Designing a minibinder against 5-formyltetrahydrofolate cyclo-ligase

A surface that mixes hydrophobic side chains with charges and exposed backbone poses a double problem: a binder must cover the nonpolar patches while finding partners for the polar groups it shields from water. The site on 5-formyltetrahydrofolate cyclo-ligase from Cyclobacteriaceae was such a surface, much of it formed by loops.

Target sequence: MTKEEIRILFKEKRKQLKEEEIESLSTQIRQRVRDFLNDRKQLCHIHLFLPILKLKEVNIFPLIDELLLGGYELYTSILDTKSGVLETVCLTDIQDLDHDSWGIPIPRQKQVVSTDPIQLVLIPLLACDKNGNRIGYGKGYYDGFLSTLQSDVLKVGLNFFNPIDQIESEWHDILLDVCITPSEVFLF

The starting binder had 64 residues and met the site mainly through three strands and a helix.

Starting sequence: QYDFDGADYAIVYIYDKKTGRGYQFVFDLENEKEREAFEEFLEFLKKNLNKKEFDDFEVFIQLR

In silico complex, binder last:
Amino acid sequence: MTKEEIRILFKEKRKQLKEEEIESLSTQIRQRVRDFLNDRKQLCHIHLFLPILKLKEVNIFPLIDELLLGGYELYTSILDTKSGVLETVCLTDIQDLDHDSWGIPIPRQKQVVSTDPIQLVLIPLLACDKNGNRIGYGKGYYDGFLSTLQSDVLKVGLNFFNPIDQIESEWHDILLDVCITPSEVFLF
Amino acid sequence: QYDFDGADYAIVYIYDKKTGRGYQFVFDLENEKEREAFEEFLEFLKKNLNKKEFDDFEVFIQLR
Repeated sequence: MTKEEIRILFKEKRKQLKEEEIESLSTQIRQRVRDFLNDRKQLCHIHLFLPILKLKEVNIFPLIDELLLGGYELYTSILDTKSGVLETVCLTDIQDLDHDSWGIPIPRQKQVVSTDPIQLVLIPLLACDKNGNRIGYGKGYYDGFLSTLQSDVLKVGLNFFNPIDQIESEWHDILLDVCITPSEVFLF
Repeated sequence: QYDFDGADYAIVYIYDKKTGRGYQFVFDLENEKEREAFEEFLEFLKKNLNKKEFDDFEVFIQLR
């Protein structure tokens, strides 16, 4: 299967998940992420995504709140509307986040910061393979971001589905180090 | 005019400070009409967000 065929297949598989299933699977993934981080307490500077409700992404909003209360330094990427450039911003305090009526954390401040402190990135996936190749939303969006980071940054994919056998790879593709699913933590 | 670095989606978060409510809007950048609507929204923000009548709103945009 080509990358585009895999992308279409897993977008459809994700679309078939019911909301109750998404929450159950997300709860299992969040617990595995907590355990993973508890075993690696030196990793306290974490870049992460804000889940997209429409796309049925892994719901890490409760985990974001927990990590902030636990004293983690959190980061995410935003589009600067004035320059049109993607910026890294800090989410270092629960008081810097607002939550809507559905519990979506929304940063009140957009403090642009260096990526230098980032030690780990949580990456939303559509699919990954047994070698750490990944398919996500967009064609190369996360590869661009990850290429700007220090080489020792841990790349952790989150997915409802276990790795497949093989995804086509290019020599410049950036691999995952870890994939976490409801059933297992995969180390590559 | 705009380069979204291969992203499939733009996600707009709007926080209304008066009501304390937040909203998430998703634009499919592979859909021409949705991409054009998002680009128009970005131009609107560039021209208007710093004006007094919009002081009660925070806007936050991500790409995916």

All structures were computed rather than measured, and each effect on binding was judged from how a prediction model rated the interface.

1. The first variant, G6Q with R64H, scored far below the starting design. Loop position 6 kept its backbone hydrogen bond to target Lys139. At the end of strand 3, binder Arg64 had formed a salt bridge with target Glu57, hydrogen-bonded to the Leu50 backbone and lain against Ile52, Pro124 and Tyr137. The shorter, usually uncharged histidine managed only the Ile52 contact and a hydrogen bond to Glu57, making it the likelier cause. Neither swap was kept.

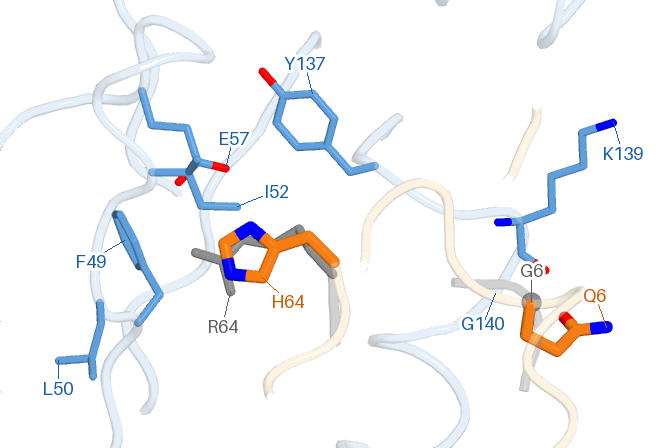
R64H and G6Q near target Leu50, Ile52, Glu57 and Lys139, with old side chains gray, new ones orange and target residues blue. Dashes in these pictures mark polar contacts in a single prediction; only those that persist from model to model count as bonds in the text.

2. I11A, in strand 1, was predicted to improve binding. Alanine still touched target Ile52, as isoleucine had. Elsewhere, binder Tyr13 gained a hydrogen bond to the target's Leu50 backbone, binder Tyr23 met target Trp102, and binder Glu58 paired with target Lys110, although some strand 3 contacts were lost. The smaller side chain may have let the sheet settle more comfortably. This variant became the current lead.

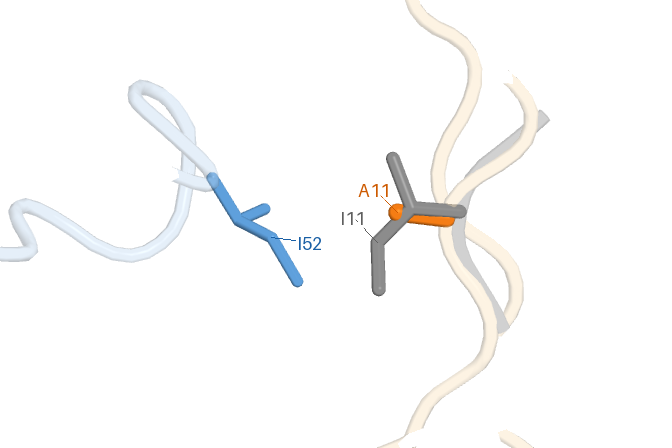
I11A beside target Ile52.

3. Y2N, Y23F, I61F and L63P together were predicted to be deleterious. Binder Asn2 lost the loop's contact with target Gly84, and Phe23 only grazed target Trp102. In strand 3, Phe61 preserved the backbone pairing with target Leu79 and added Thr81, while Pro63 still met target Tyr141. Lost packing or proline's poor fit in strands could have been responsible. The lead was unchanged.

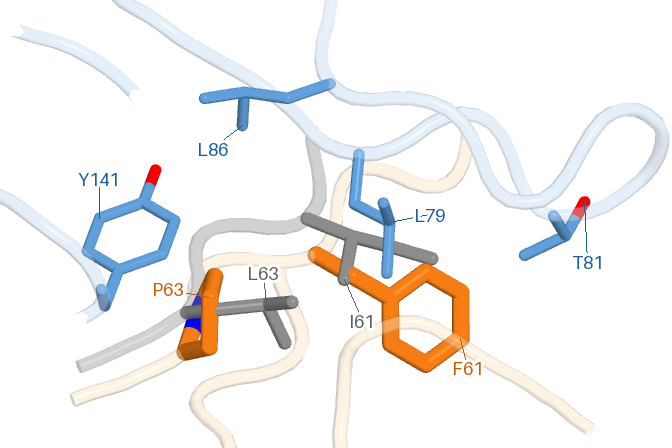
I61F and L63P with target Leu79, Thr81, Leu86 and Tyr141.

4. L42G with R64Y was predicted to impair binding severely. Glycine removed a helix contact with target Leu79, and binder Phe38 lost hold of the same residue. Tyr64 retained the hydrogen bond to the target's Leu50 backbone but gave up the Glu57 salt bridge and the Pro124 contact. Both the missing charge and a helix loosened by glycine were plausible costs, and the pair was discarded.

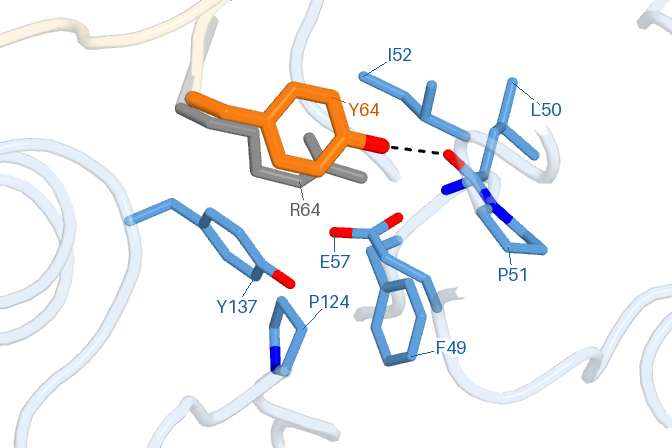
R64Y among target Leu50, Ile52, Glu57, Pro124 and Tyr137.

5. Y23F alone was predicted to be neutral and was not retained. Without its hydroxyl, this strand 2 residue no longer rested steadily on target Trp102, while binder Phe60 picked up target Ile106. The Trp102 contact thus appeared dispensable, suggesting that the setback in variant 3 involved the other swaps.

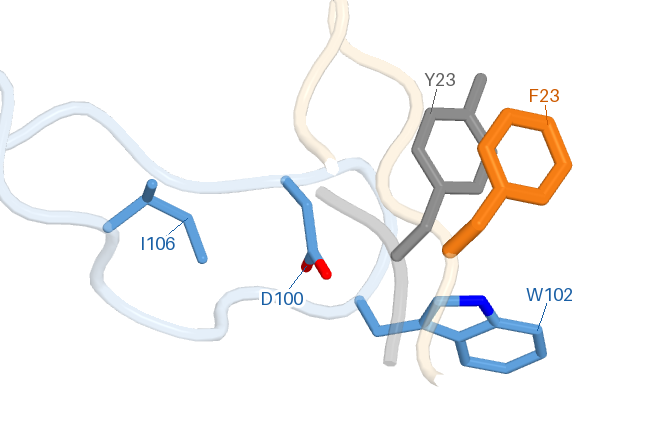
Y23F with target Asp100, Trp102 and Ile106.

6. Y2F with D3N was predicted to boost binding. In the binder's N-terminal loop, Phe2 kept target Gly84 and added Thr81, while Asn3 formed a backbone hydrogen bond with Gly84, which aspartate had only brushed. Shedding a hydroxyl and a charge perhaps let the loop lie closer. Binder Tyr13 also moved its hydrogen bond from target Leu50 to Asp100. Both swaps joined the current lead.

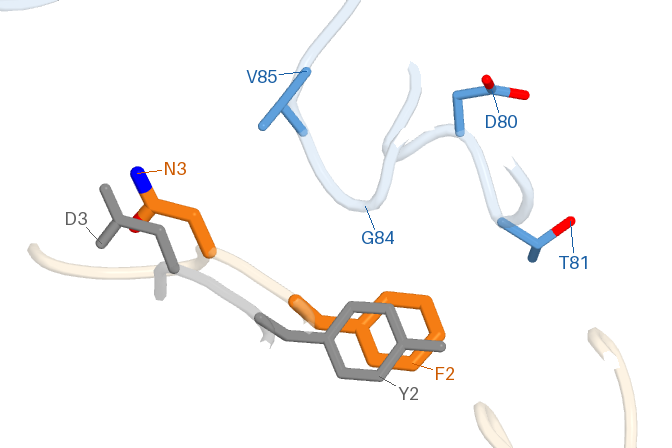
Y2F and D3N near target Asp80, Thr81, Gly84 and Val85.

7. The variant carrying Y13F, G22L, N50D and F60M scored above the current lead. In strand 1, Phe13 left target Asp100 and Ile106 for Leu50, Pro51 and Ile52, a nonpolar patch suited to a bare ring. Leu22 in strand 2 reached target Ile104, and the binder's loop residue Asp50 turned a glancing contact with target Lys82 into a salt bridge. In strand 3, flexible Met60 kept target Leu50, Ile106 and Pro107 and added Ile78. No swap could be credited separately, and all four were carried forward.

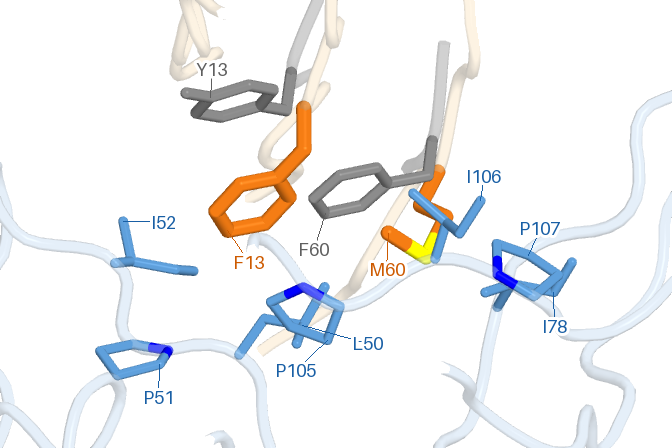
F60M and Y13F with target Leu50, Pro51, Ile52, Ile78, Ile106 and Pro107.

8. D8T, F38I, L42Q and R64K were together predicted to diminish binding. Binder Lys64 preserved the salt bridge to target Glu57 and the bond to Leu50, but lost Pro124 and Tyr137. Both helix swaps gave up target Leu79, with Gln42 bonding to the target's Thr81 backbone instead. Binder Thr8 traded packing against target Tyr137 and Gly138 for a hydrogen bond to the Tyr137 backbone. The new polar contacts apparently did not repay the lost packing, and the lead stood.

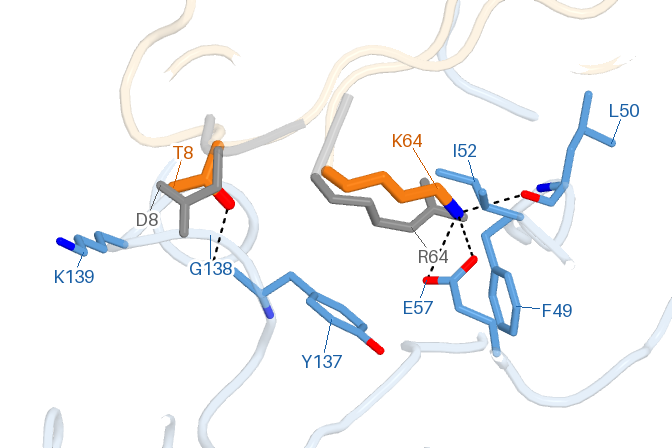
R64K and D8T near target Leu50, Glu57, Tyr137 and Gly138.

9. The variant with Q1H, Y9W, Y15F and R64Q was expected to be a weaker binder. Position 1 remained peripheral, and Trp9 covered target Leu55 and Tyr137 as tyrosine had. Phe15 in strand 1 kept target Leu97 and Ile104 but lost Ile94 and Ile106. Uncharged Gln64, like histidine earlier, only touched target Ile52 and hydrogen-bonded to Glu57. Positions 15 and 64 were the likelier causes, and nothing was kept.

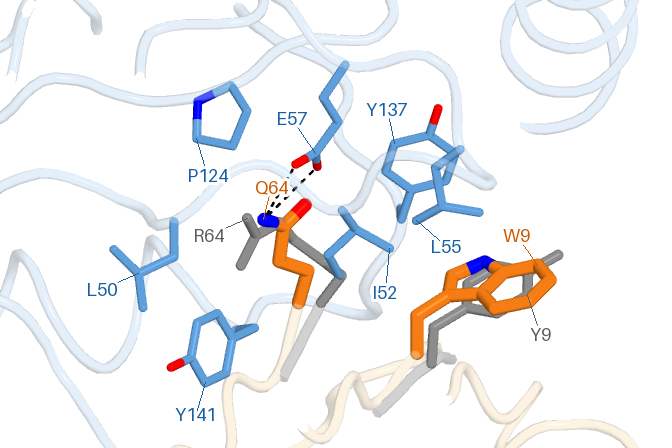
R64Q and Y9W with target Ile52, Leu55, Glu57 and Tyr137.

10. D5E, A7F, Y9V and E30L were predicted to be neutral as a group. Binder loop residues Glu5 and Leu30 had no lasting partners on the target. Phe7 reached target Leu86 and Tyr141 where alanine had made little contact, whereas the smaller Val9 kept target Leu55 but lost Tyr137. Gains and losses may have cancelled, and the current lead remained.

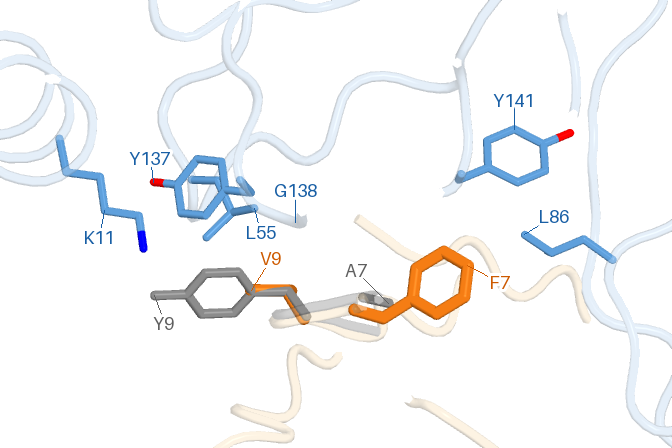
Y9V and A7F near target Leu55, Leu86, Tyr137 and Tyr141.

11. K17R scored about level with the current lead and was not adopted. Lysine in this binder loop had made no stable contact, and arginine merely skimmed target Ile106. A swap that conserved charge at the rim of the interface presumably had little to alter.

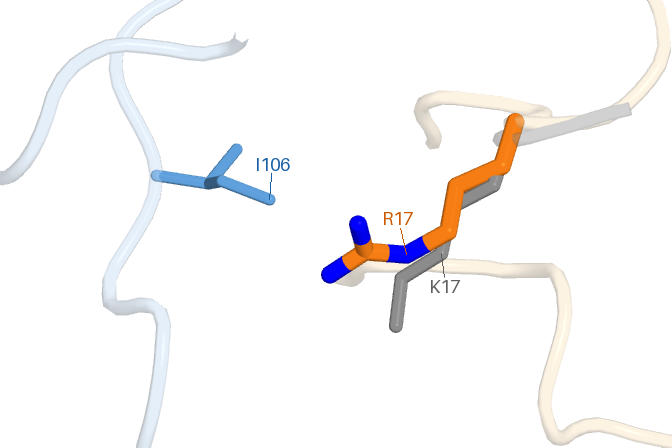
K17R beside target Ile106.

12. F13W, T19S, M60Y and I61L in combination were predicted to be strongly deleterious. Binder Trp13 kept target Pro51 but exchanged Leu50 and Ile52 for Phe61 and Ile104. Of methionine's partners, Tyr60 retained only target Pro107, and binder Gln24 lost hydrogen bonds to the target backbone. Ser19 stayed off the interface and Leu61 still paired with target Leu79, so excess bulk at positions 13 and 60 seemed the best explanation. The variant was dropped.

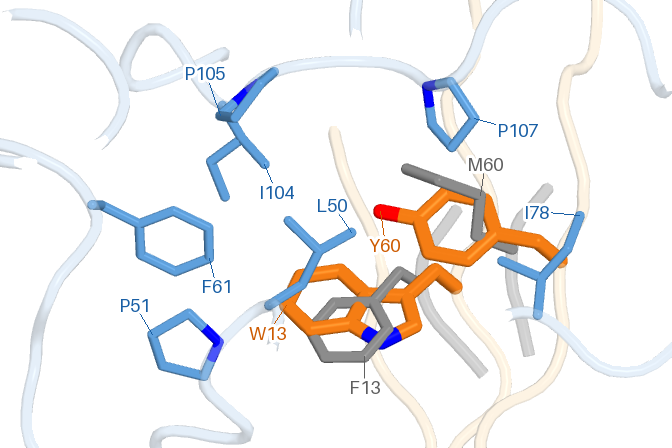
M60Y and F13W among target Leu50, Pro51, Phe61, Ile78, Ile104 and Pro107.

13. The set F4W, F13W, L63F and R64M scored far below the current lead and was discarded. Binder Trp4 made only faint contacts, while Phe63 added target Leu79 and Leu86 to Tyr141. Trp13 scarcely reached the patch that phenylalanine had covered. Met64 reproduced arginine's packing but neither its salt bridge nor its hydrogen bond. This hinted that packing alone was insufficient there, although Trp13 could also have accounted for the fall.

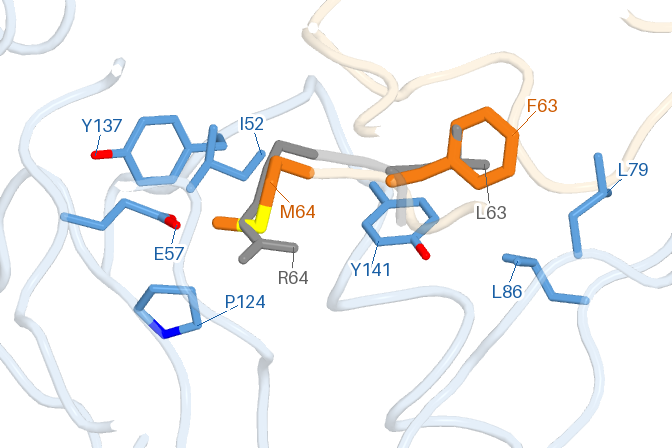
R64M and L63F with target Ile52, Glu57, Leu79, Tyr137 and Tyr141.

14. Y9F was predicted to leave binding about the same. The strand 1 ring lay against target Leu55 and Tyr137 with or without its hydroxyl, which therefore seemed to contribute little. The current lead kept Tyr9.

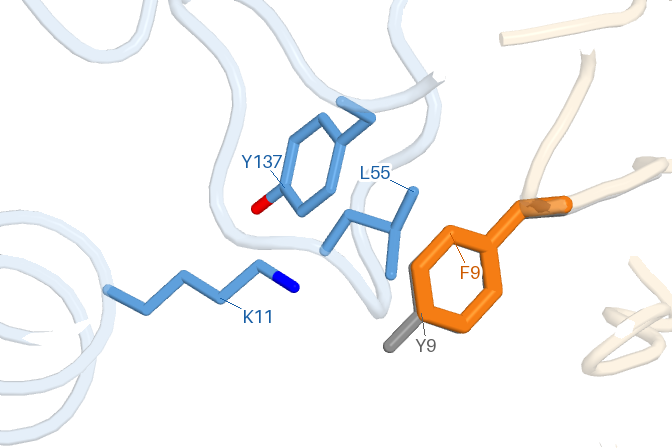
Y9F near target Lys11, Leu55 and Tyr137.

15. F13Q was predicted to impair binding. Glutamine abandoned target Leu50, Pro51 and Ile52 for Ile106, and binder Gln24 lost its hydrogen bonds to the backbone of target Pro51 and Leu53. As a single swap, this supported the inference that Phe13 suited the nonpolar patch and helped position the neighboring strand. Phe13 stayed.

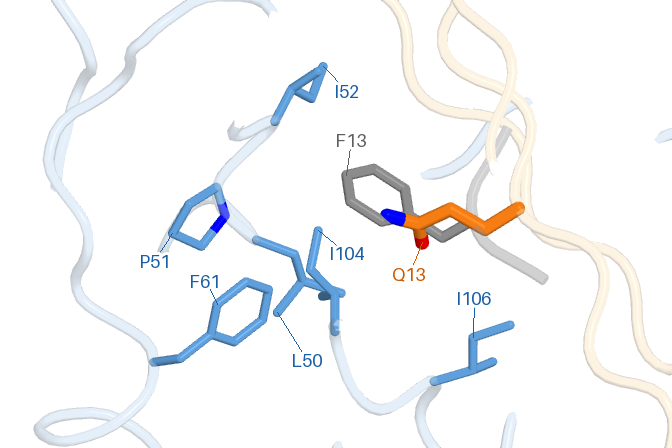
F13Q with target Leu50, Pro51, Ile52 and Ile106.

The best design overall was variant 7, carrying Y2F, D3N, I11A, Y13F, G22L, N50D and F60M. Its interface was modelled with confidence, and it was expected to be a far stronger binder than the starting design.

Final sequence: QFNFDGADYAAVFIYDKKTGRLYQFVFDLENEKEREAFEEFLEFLKKNLDKKEFDDFEVMIQLR

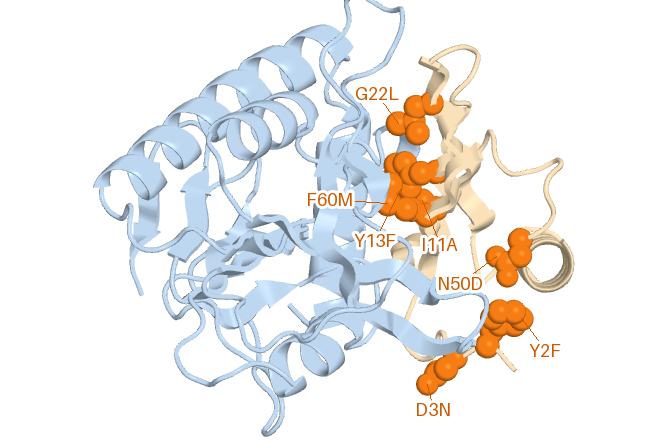
The final complex, with the target pale blue, the binder pale orange and side chains that differ from the start as orange spheres.

The predictions favored a hydrophobic center of carefully matched size. Single swaps supported a small alanine at binder position 11 and phenylalanine at 13, together covering target Leu50 to Ile52. Grouped swaps supported the binder's Met60 and Leu22 on neighboring nonpolar surface, Phe2 and Asn3 beside target Gly84, and Asp50 opposite target Lys82. The best design also kept Phe38, Leu42 and the backbone of Ile61 against target Leu79.

At binder position 64, the predictions favored arginine, which combined a charge for target Glu57, a hydrogen bond to the Leu50 backbone and a long packing surface. Every variant replacing it scored lower, though each also carried other swaps. Binder positions 9, 17 and 23 tolerated conservative changes. The models argued against glutamine at 13 and, less directly, against replacing Arg64, placing tryptophan at 13 or tyrosine at 60, and stripping the helix of its hydrophobic contacts with target Leu79.